An exposed β-strand poses two chemical problems for a binder: its backbone needs hydrogen-bond partners, and the hydrophobic side chains around it need cover without stranding nearby polar groups. Here the strand belonged to diphthine synthase from rosids, and the binder was a 71-residue miniprotein.

Target: MTINTAIEQLLEVVEKHGESAYNEDTDCVGFARLGSEDQMIVAGTMKQLLTVDFGKPLHCLVIVGKTHPVEDEMLEFYRI

Starting binder: NNAAALAPPDEWIPITLVVPDGDDLYRGEARVTLSGRVEVREARSENGDPNAREVLRDGAERYARLLAAAQ

Folding the sequences together gives this model.
Amino acid sequence: MTINTAIEQLLEVVEKHGESAYNEDTDCVGFARLGSEDQMIVAGTMKQLLTVDFGKPLHCLVIVGKTHPVEDEMLEFYRI
Amino acid sequence: NNAAALAPPDEWIPITLVVPDGDDLYRGEARVTLSGRVEVREARSENGDPNAREVLRDGAERYARLLAAAQ
């Protein structure tokens, strides 16, 4: 199971129930193998991250609510 | 006095975490600080893994390190 398939499931819930704390335009950051030399970090909307291939596990997705200034800086740095 | 005392109070940053792993999906809410403190508020998985809190704590710790490195 990957960040990509997790986003698919999360958005399917929004479609079926019509109410959620998130949607396809919600800012997220995905990361894989954080701390390793081949780590991958990508920020964007849920829709944008849906098509990103993060490669090998371990995957993690963070859904960002009202952003802290440090989060804004991080999102901008890694945004696709 | 102390150089560390120059910084503002260490704020809690709330996040929603999703960790896809194998055939399970871990979800929860946590909060982190830039100093690396982590609190997991809610944790569950689709398969009912009793270790869900630990999985989310590990993810939140990684996120806290990512934020600290962005400074």
């Amino acid at each position: 199971m990957t960040i990509n398939t997790a986003i698919e499931q999360l958005l399917e819930v929004v479609e079926k129930h019509g109410e959620s704390a998130y949607n396809e335009d919600t800012d997220c950051v995905g990361f894989a193998r954080l701390g390793s030399e081949d780590q991958m970090i990508v920020a964007g909307t849920m829709k944008q991250l849906l098509t990103v291939d993060f490669g090998k596990p371990l995957h993690c997705l963070v859904i960002v609510g009202k952003t802290h200034p440090v989060e804004d800086e991080m999102l901008e740095f890694y945004r696709i | 006095n102390n150089a560390a005392a120059l910084a503002p109070p260490d704020e809690w940053i709330p996040i929603t975490l999703v960790v896809p792993d194998g055939d399970d999906l871990y979800r929860g809410e946590a909060r982190v600080t830039l100093s690396g403190r982590v609190e997991v508020r809610e944790a569950r998985s689709e398969n009912g893994d009793p270790n869900a809190r630990e999985v989310l704590r590990d993810g939140a710790e990684r996120y806290a390190r990512l934020l600290a490195a962005a400074q």

All structures were modelled, and each verdict on whether binding rose, fell or held came from computation, not measurement.

The binder's first strand paired with the target's Leu61 and Ile63, while its second helix covered a hydrophobic patch beside the target's Glu71. Each design was made from the best so far, the incumbent, and compared with it. Below, mutated residues are always the binder's, and their contact partners are the target's.

The first design combined L17F, L66K and L67M. Leu17 had grazed the target strand; on the helix, Leu66 had touched Ile41, Met74 and Tyr78, and Leu67 had touched Val70, Glu71 and Met74. It ranked worse. Phe17 rested against Cys60 and Val62, Met67 kept the leucine's partners, and Lys66 hydrogen-bonded to Tyr78 but lost Met74. A charge in that hydrophobic patch may have been the cost.

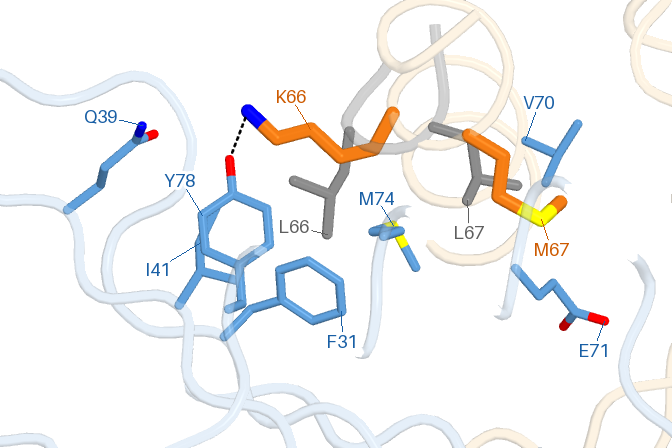
L66K and L67M near target Ile41, Val70, Met74 and Tyr78, with old side chains gray, new ones orange and target residues blue. These views use one predicted model apiece and draw its polar contacts as dashes; a bond that most other predictions lack is treated as absent in the text.

Next came T16L, D58E and G59A. Thr16 had contacted Ile63 and paired with its backbone; in the helix, Asp58 had no lasting partner and Gly59 had brushed Phe31 and Cys60. Predicted affinity was higher, and this became the incumbent. The contacts hardly changed. Leucine may have suited Ile63, or glutamate and alanine may have stabilized the helix, but their effects could not be separated.

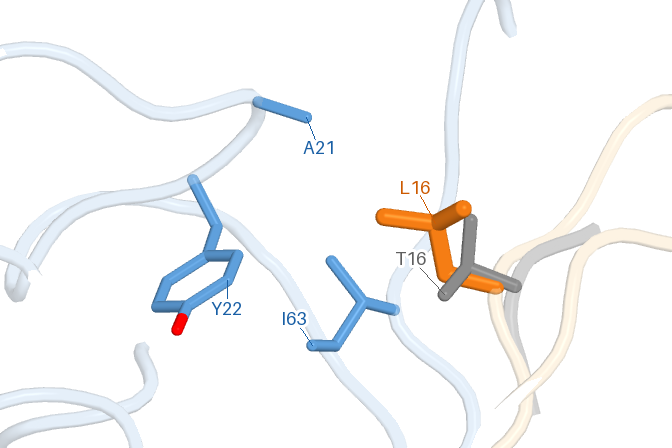
T16L beside target Ala21, Tyr22 and Ile63.

N1S changed the binder's first residue, which had made no persistent contact with the target. The design ranked better and was carried forward. Serine made none either, so the interface did not explain the gain.

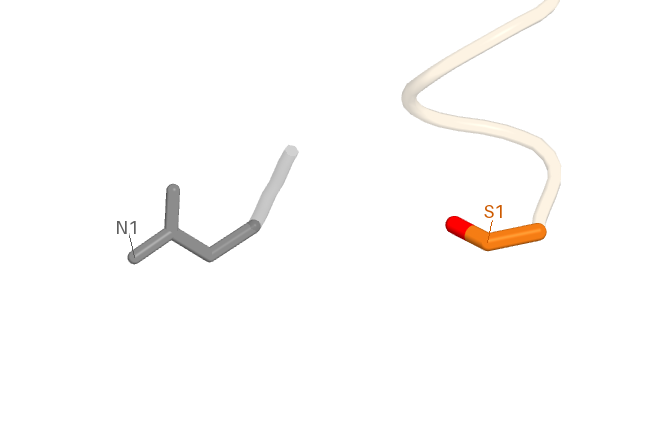
N1S, with the old binder overlaid on the new pose and no target residue near enough to draw.

L34Y replaced a loop leucine that had rested against Val70. The result was predicted to bind more weakly. Tyrosine only skimmed Val70, although binder Pro8 now reached it. The larger ring probably fitted this spot less well.

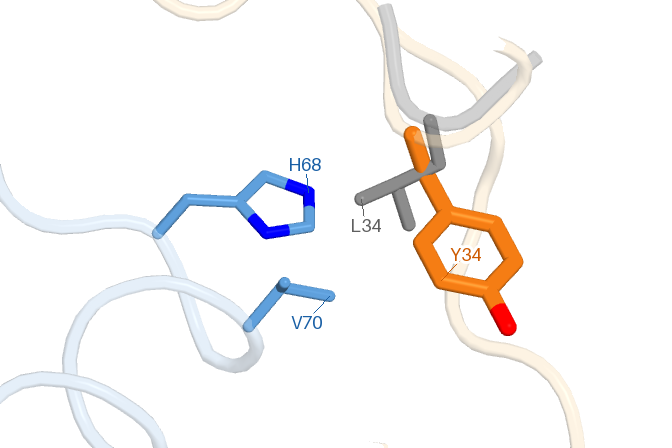
L34Y near target His68 and Val70.

I15R, L16I and L17K rewrote the first strand, where Ile15 had touched Val62, Leu16 had paired with Ile63, and Leu17 had grazed Leu61 and Val62. Predicted affinity was far lower. The pose shifted: Ile16 met Val62, Lys17 met Ile63, Arg15 made only glancing contacts, and the backbone bond to Ile63 vanished. Two positive charges along a hydrophobic strand plausibly upset the pairing.

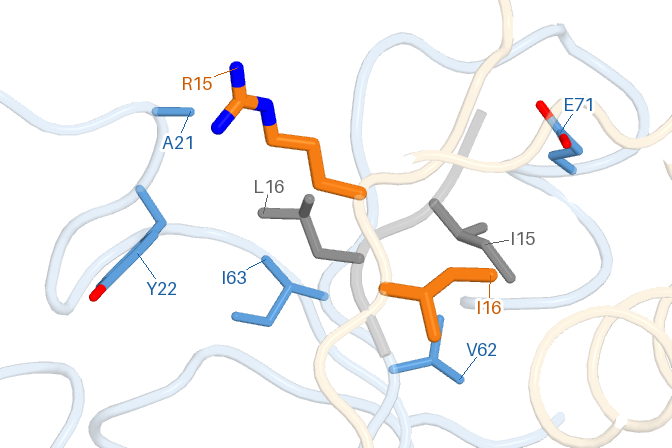
I15R and L16I near target Tyr22, Val62, Ile63 and Glu71.

Another design joined L16K and L17M, at those same strand positions, to L66V, whose leucine had covered Ile41, Met74 and Tyr78. It was expected to be a weaker binder. Lys16 kept only the backbone bond, Met17 touched Val62, and Val66 added the target's Leu34 to the existing partners. Losses elsewhere, including binder Val18's side-chain contact with Leu61, suggested a poorer overall fit.

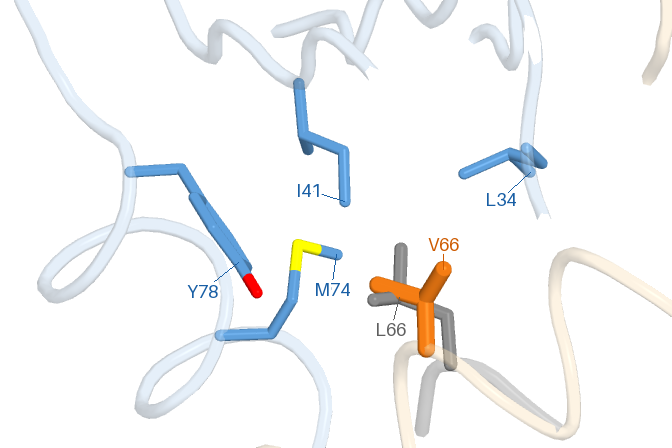
L66V among target Leu34, Ile41, Met74 and Tyr78.

E11I, P20D and L67F were tried together. Glu11, in a loop, had hydrogen-bonded to His68; Pro20, on the strand, had nestled against Met1, Thr2 and His59; Leu67 had covered Val70, Glu71 and Met74. The design ranked far worse. Ile11 touched His68 without the hydrogen bond, Asp20 bonded to the backbones of Thr2 and His59, and Phe67 kept the same partners. Binder Gly22 also lost its backbone bond to Met1, so the new bonds apparently did not repay the lost ones.

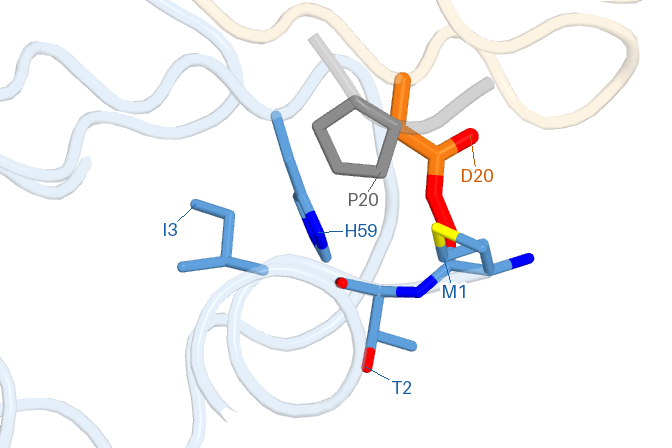
P20D beside target Met1, Thr2, Ile3 and His59.

Then came L16G, D24Q and L67V. Leu16 had lain against Ile63, Asp24 on the second strand had brushed Met1, and Leu67 had met Val70, Glu71 and Met74. Predicted affinity was essentially unchanged, and the incumbent stayed. Gly16 retained the backbone bond, Gln24 still brushed Met1, and Val67 lost Met74. Neither leucine seemed indispensable.

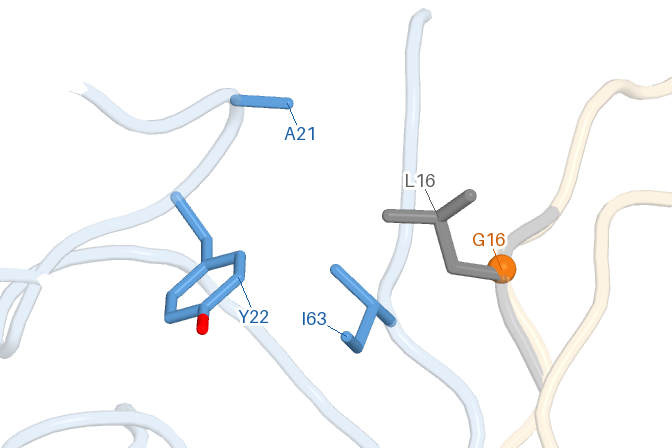
L16G near target Ala21, Tyr22 and Ile63.

L34D put an acid in place of the loop leucine touching Val70. This was predicted to diminish binding. Aspartate scarcely reached Val70, which, as with tyrosine, suggested a preference for aliphatic contact there.

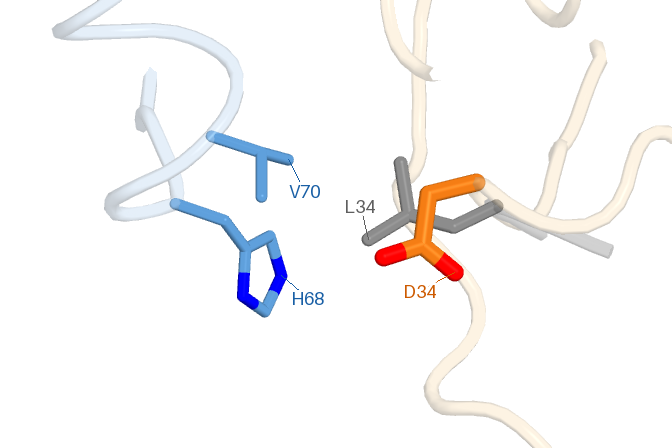
L34D beside target His68 and Val70.

P8D altered a loop proline with no lasting target partner. The design ranked about level and was not adopted. Aspartate found no partner either, probably explaining the tolerance, though binder Ala3 gained a contact with Pro69.

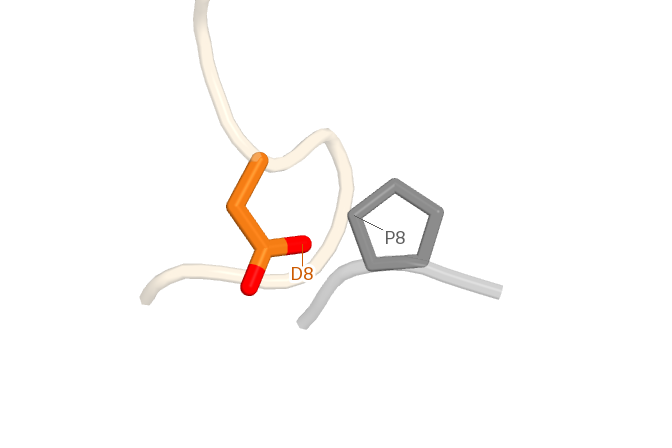
P8D, with the old binder overlaid on the new pose and no target residue within drawing range.

E11V, I13T and Y63F changed residues around one polar spot. Glu11 had bonded to His68, Ile13 on the strand had touched His68 and Glu71, and Tyr63 on the helix had covered Val29, Val62 and Met74 while hydrogen-bonding to Glu71. The design was predicted to bind far more weakly. Val11 lost the His68 bond, and Phe63 kept the hydrophobic partners but lost Glu71. A new bond from Thr13 to Glu71 seemingly could not compensate.

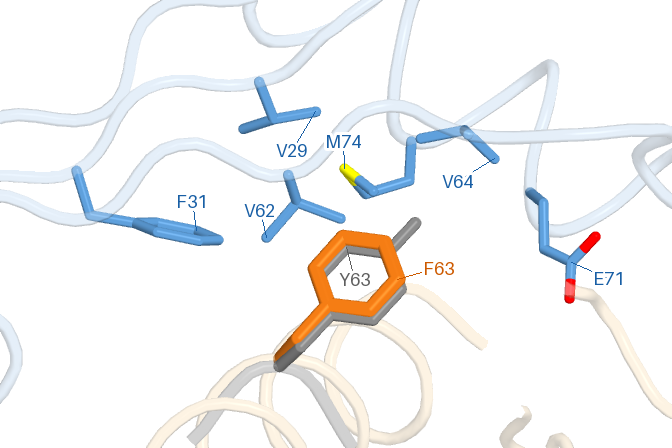
Y63F among target Val29, Val62, Glu71 and Met74.

In the design carrying I13R, L25I and L34A, the old residues had touched His68 and Glu71 (Ile13), Met1 (Leu25) and Val70 (Leu34). It ranked far worse. Arg13 formed a salt bridge with Glu71 and bonded to the Lys66 backbone, and Ile25 kept Met1. However, Ala34 left Val70, and binder Glu11 traded its His68 bond for a salt bridge with Lys66. Lost hydrophobic cover may have outweighed the added ion pairs.

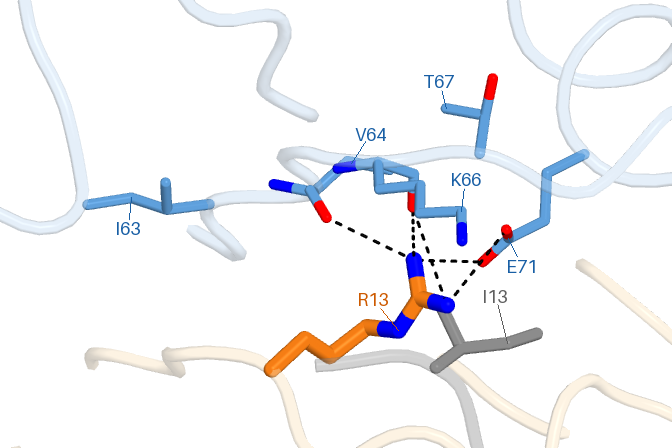
I13R near target Lys66 and Glu71, with the old binder overlaid on the new pose.

E11Y, I15L and D24N replaced residues that had, respectively, bonded to His68, touched Val62 and grazed Met1. A much weaker binder was predicted. Each kept its neighbor, but Tyr11 made no hydrogen bond to His68. That loss was a plausible cause, as was giving up a β-branched, strand-favoring residue at position 15.

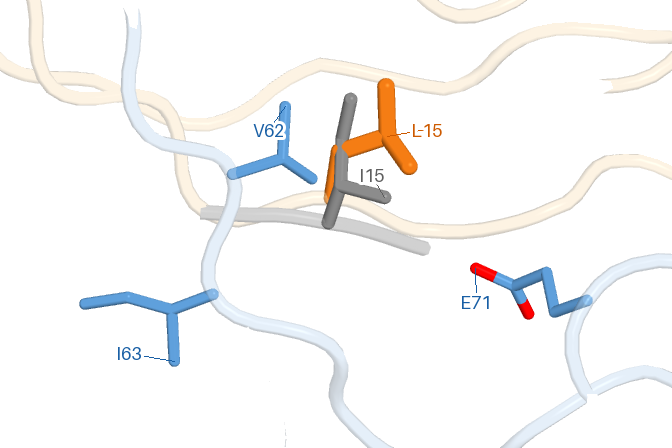
I15L beside target Val62, Ile63 and Glu71.

I15V, D21E and D23N followed. Ile15 had touched Val62, Asp21 had skimmed Leu58, and Asp23, in a loop, had no regular partner. The combination was predicted to boost binding and became the incumbent. Val15 kept Val62, Glu21 settled against Leu58, and Asn23 stayed free. Binder Leu17 and Leu25 gained contacts with Val62 and Ala6, respectively. Glutamate's reach or valine's compact branching may have improved the fit.

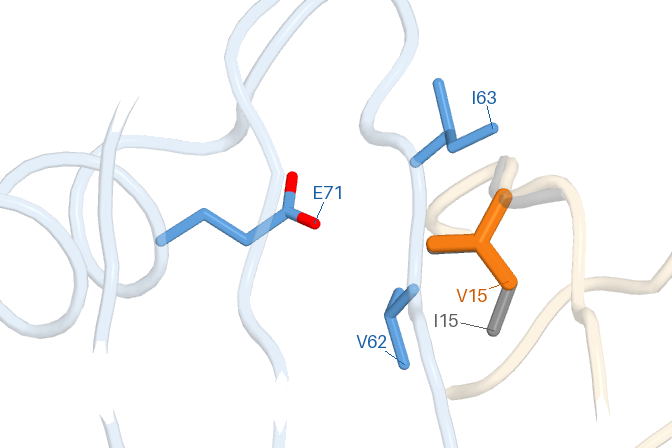
I15V beside target Val62, Ile63 and Glu71.

G22V, L25H and Y63K were made on that background. Gly22 had bonded to the Met1 backbone, Leu25 had touched Met1 and Ala6, and Tyr63 had engaged Val62, Glu71 and Met74. The design ranked far worse. Its placement on the target was too uncertain to read contacts from, though losing a loop glycine or the aromatic ring could each have been disruptive.

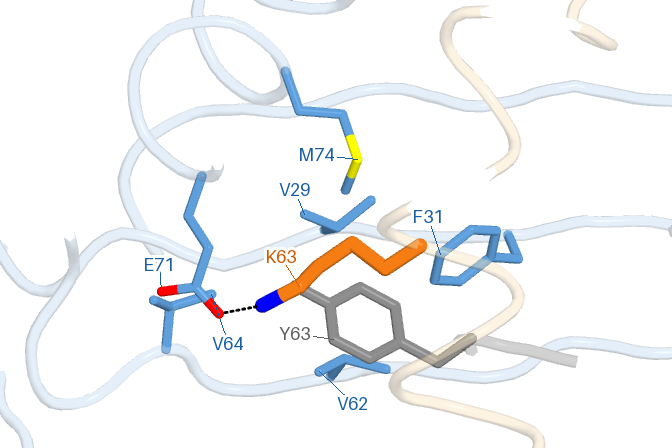
Y63K with target Val62, Glu71 and Met74.

P14D, Y63S and L67R changed a strand proline that had grazed Gly65 and Lys66, plus two helix residues that had shared Glu71 and Met74. Predicted affinity was much lower. Asp14 stayed marginal, Ser63 merely brushed Phe31 and Val62, and Arg67 kept the leucine's partners while adding a salt bridge to Glu71. That bridge probably could not replace the tyrosine.

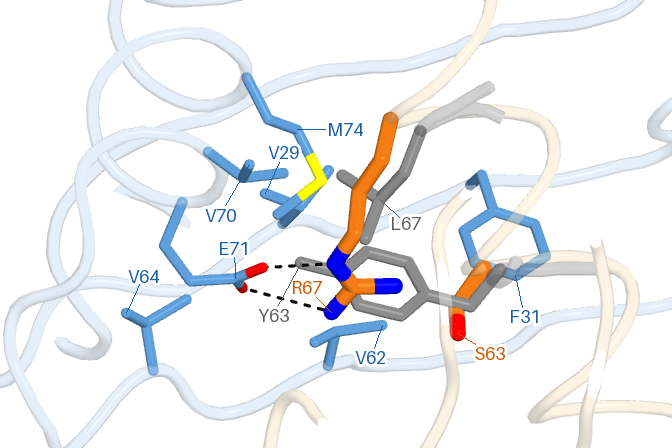
L67R and Y63S near target Val62, Val70, Glu71 and Met74.

The best design overall carried N1S, I15V, T16L, D21E, D23N, D58E and G59A. It ranked far better than the start and had a confidently predicted interface.

Final binder: SNAAALAPPDEWIPVLLVVPEGNDLYRGEARVTLSGRVEVREARSENGDPNAREVLREAAERYARLLAAAQ

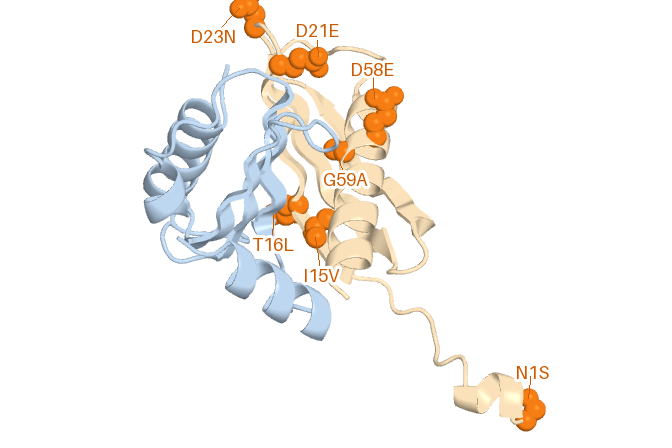
The final complex, with the target pale blue, the binder pale orange and side chains that differ from the start as orange spheres.

The predictions favored a binder whose backbone paired with the target's Ile63, Leu61 and Met1 through positions 16, 18 and 22. Along that stretch, they favored hydrophobic Ile13, a β-branched residue at 15, Pro20 against the target's N-terminus and Glu21 reaching its Leu58. Elsewhere on the binder, they preferred aliphatic Leu34 and Leu66, Glu11 bonded to the target's His68, and Tyr63 offering both a ring and a hydroxyl for the target's Glu71. Every design that replaced Glu11 or Tyr63 ranked far worse, although always with other mutations present; among these interface positions, only 34 was tested alone.

The predictions tolerated aspartate at binder position 8 and smaller side chains at 16 and 67. They disfavored designs with positive charges at 15 through 17, or with charged residues in place of hydrophobic contacts, even when new salt bridges formed.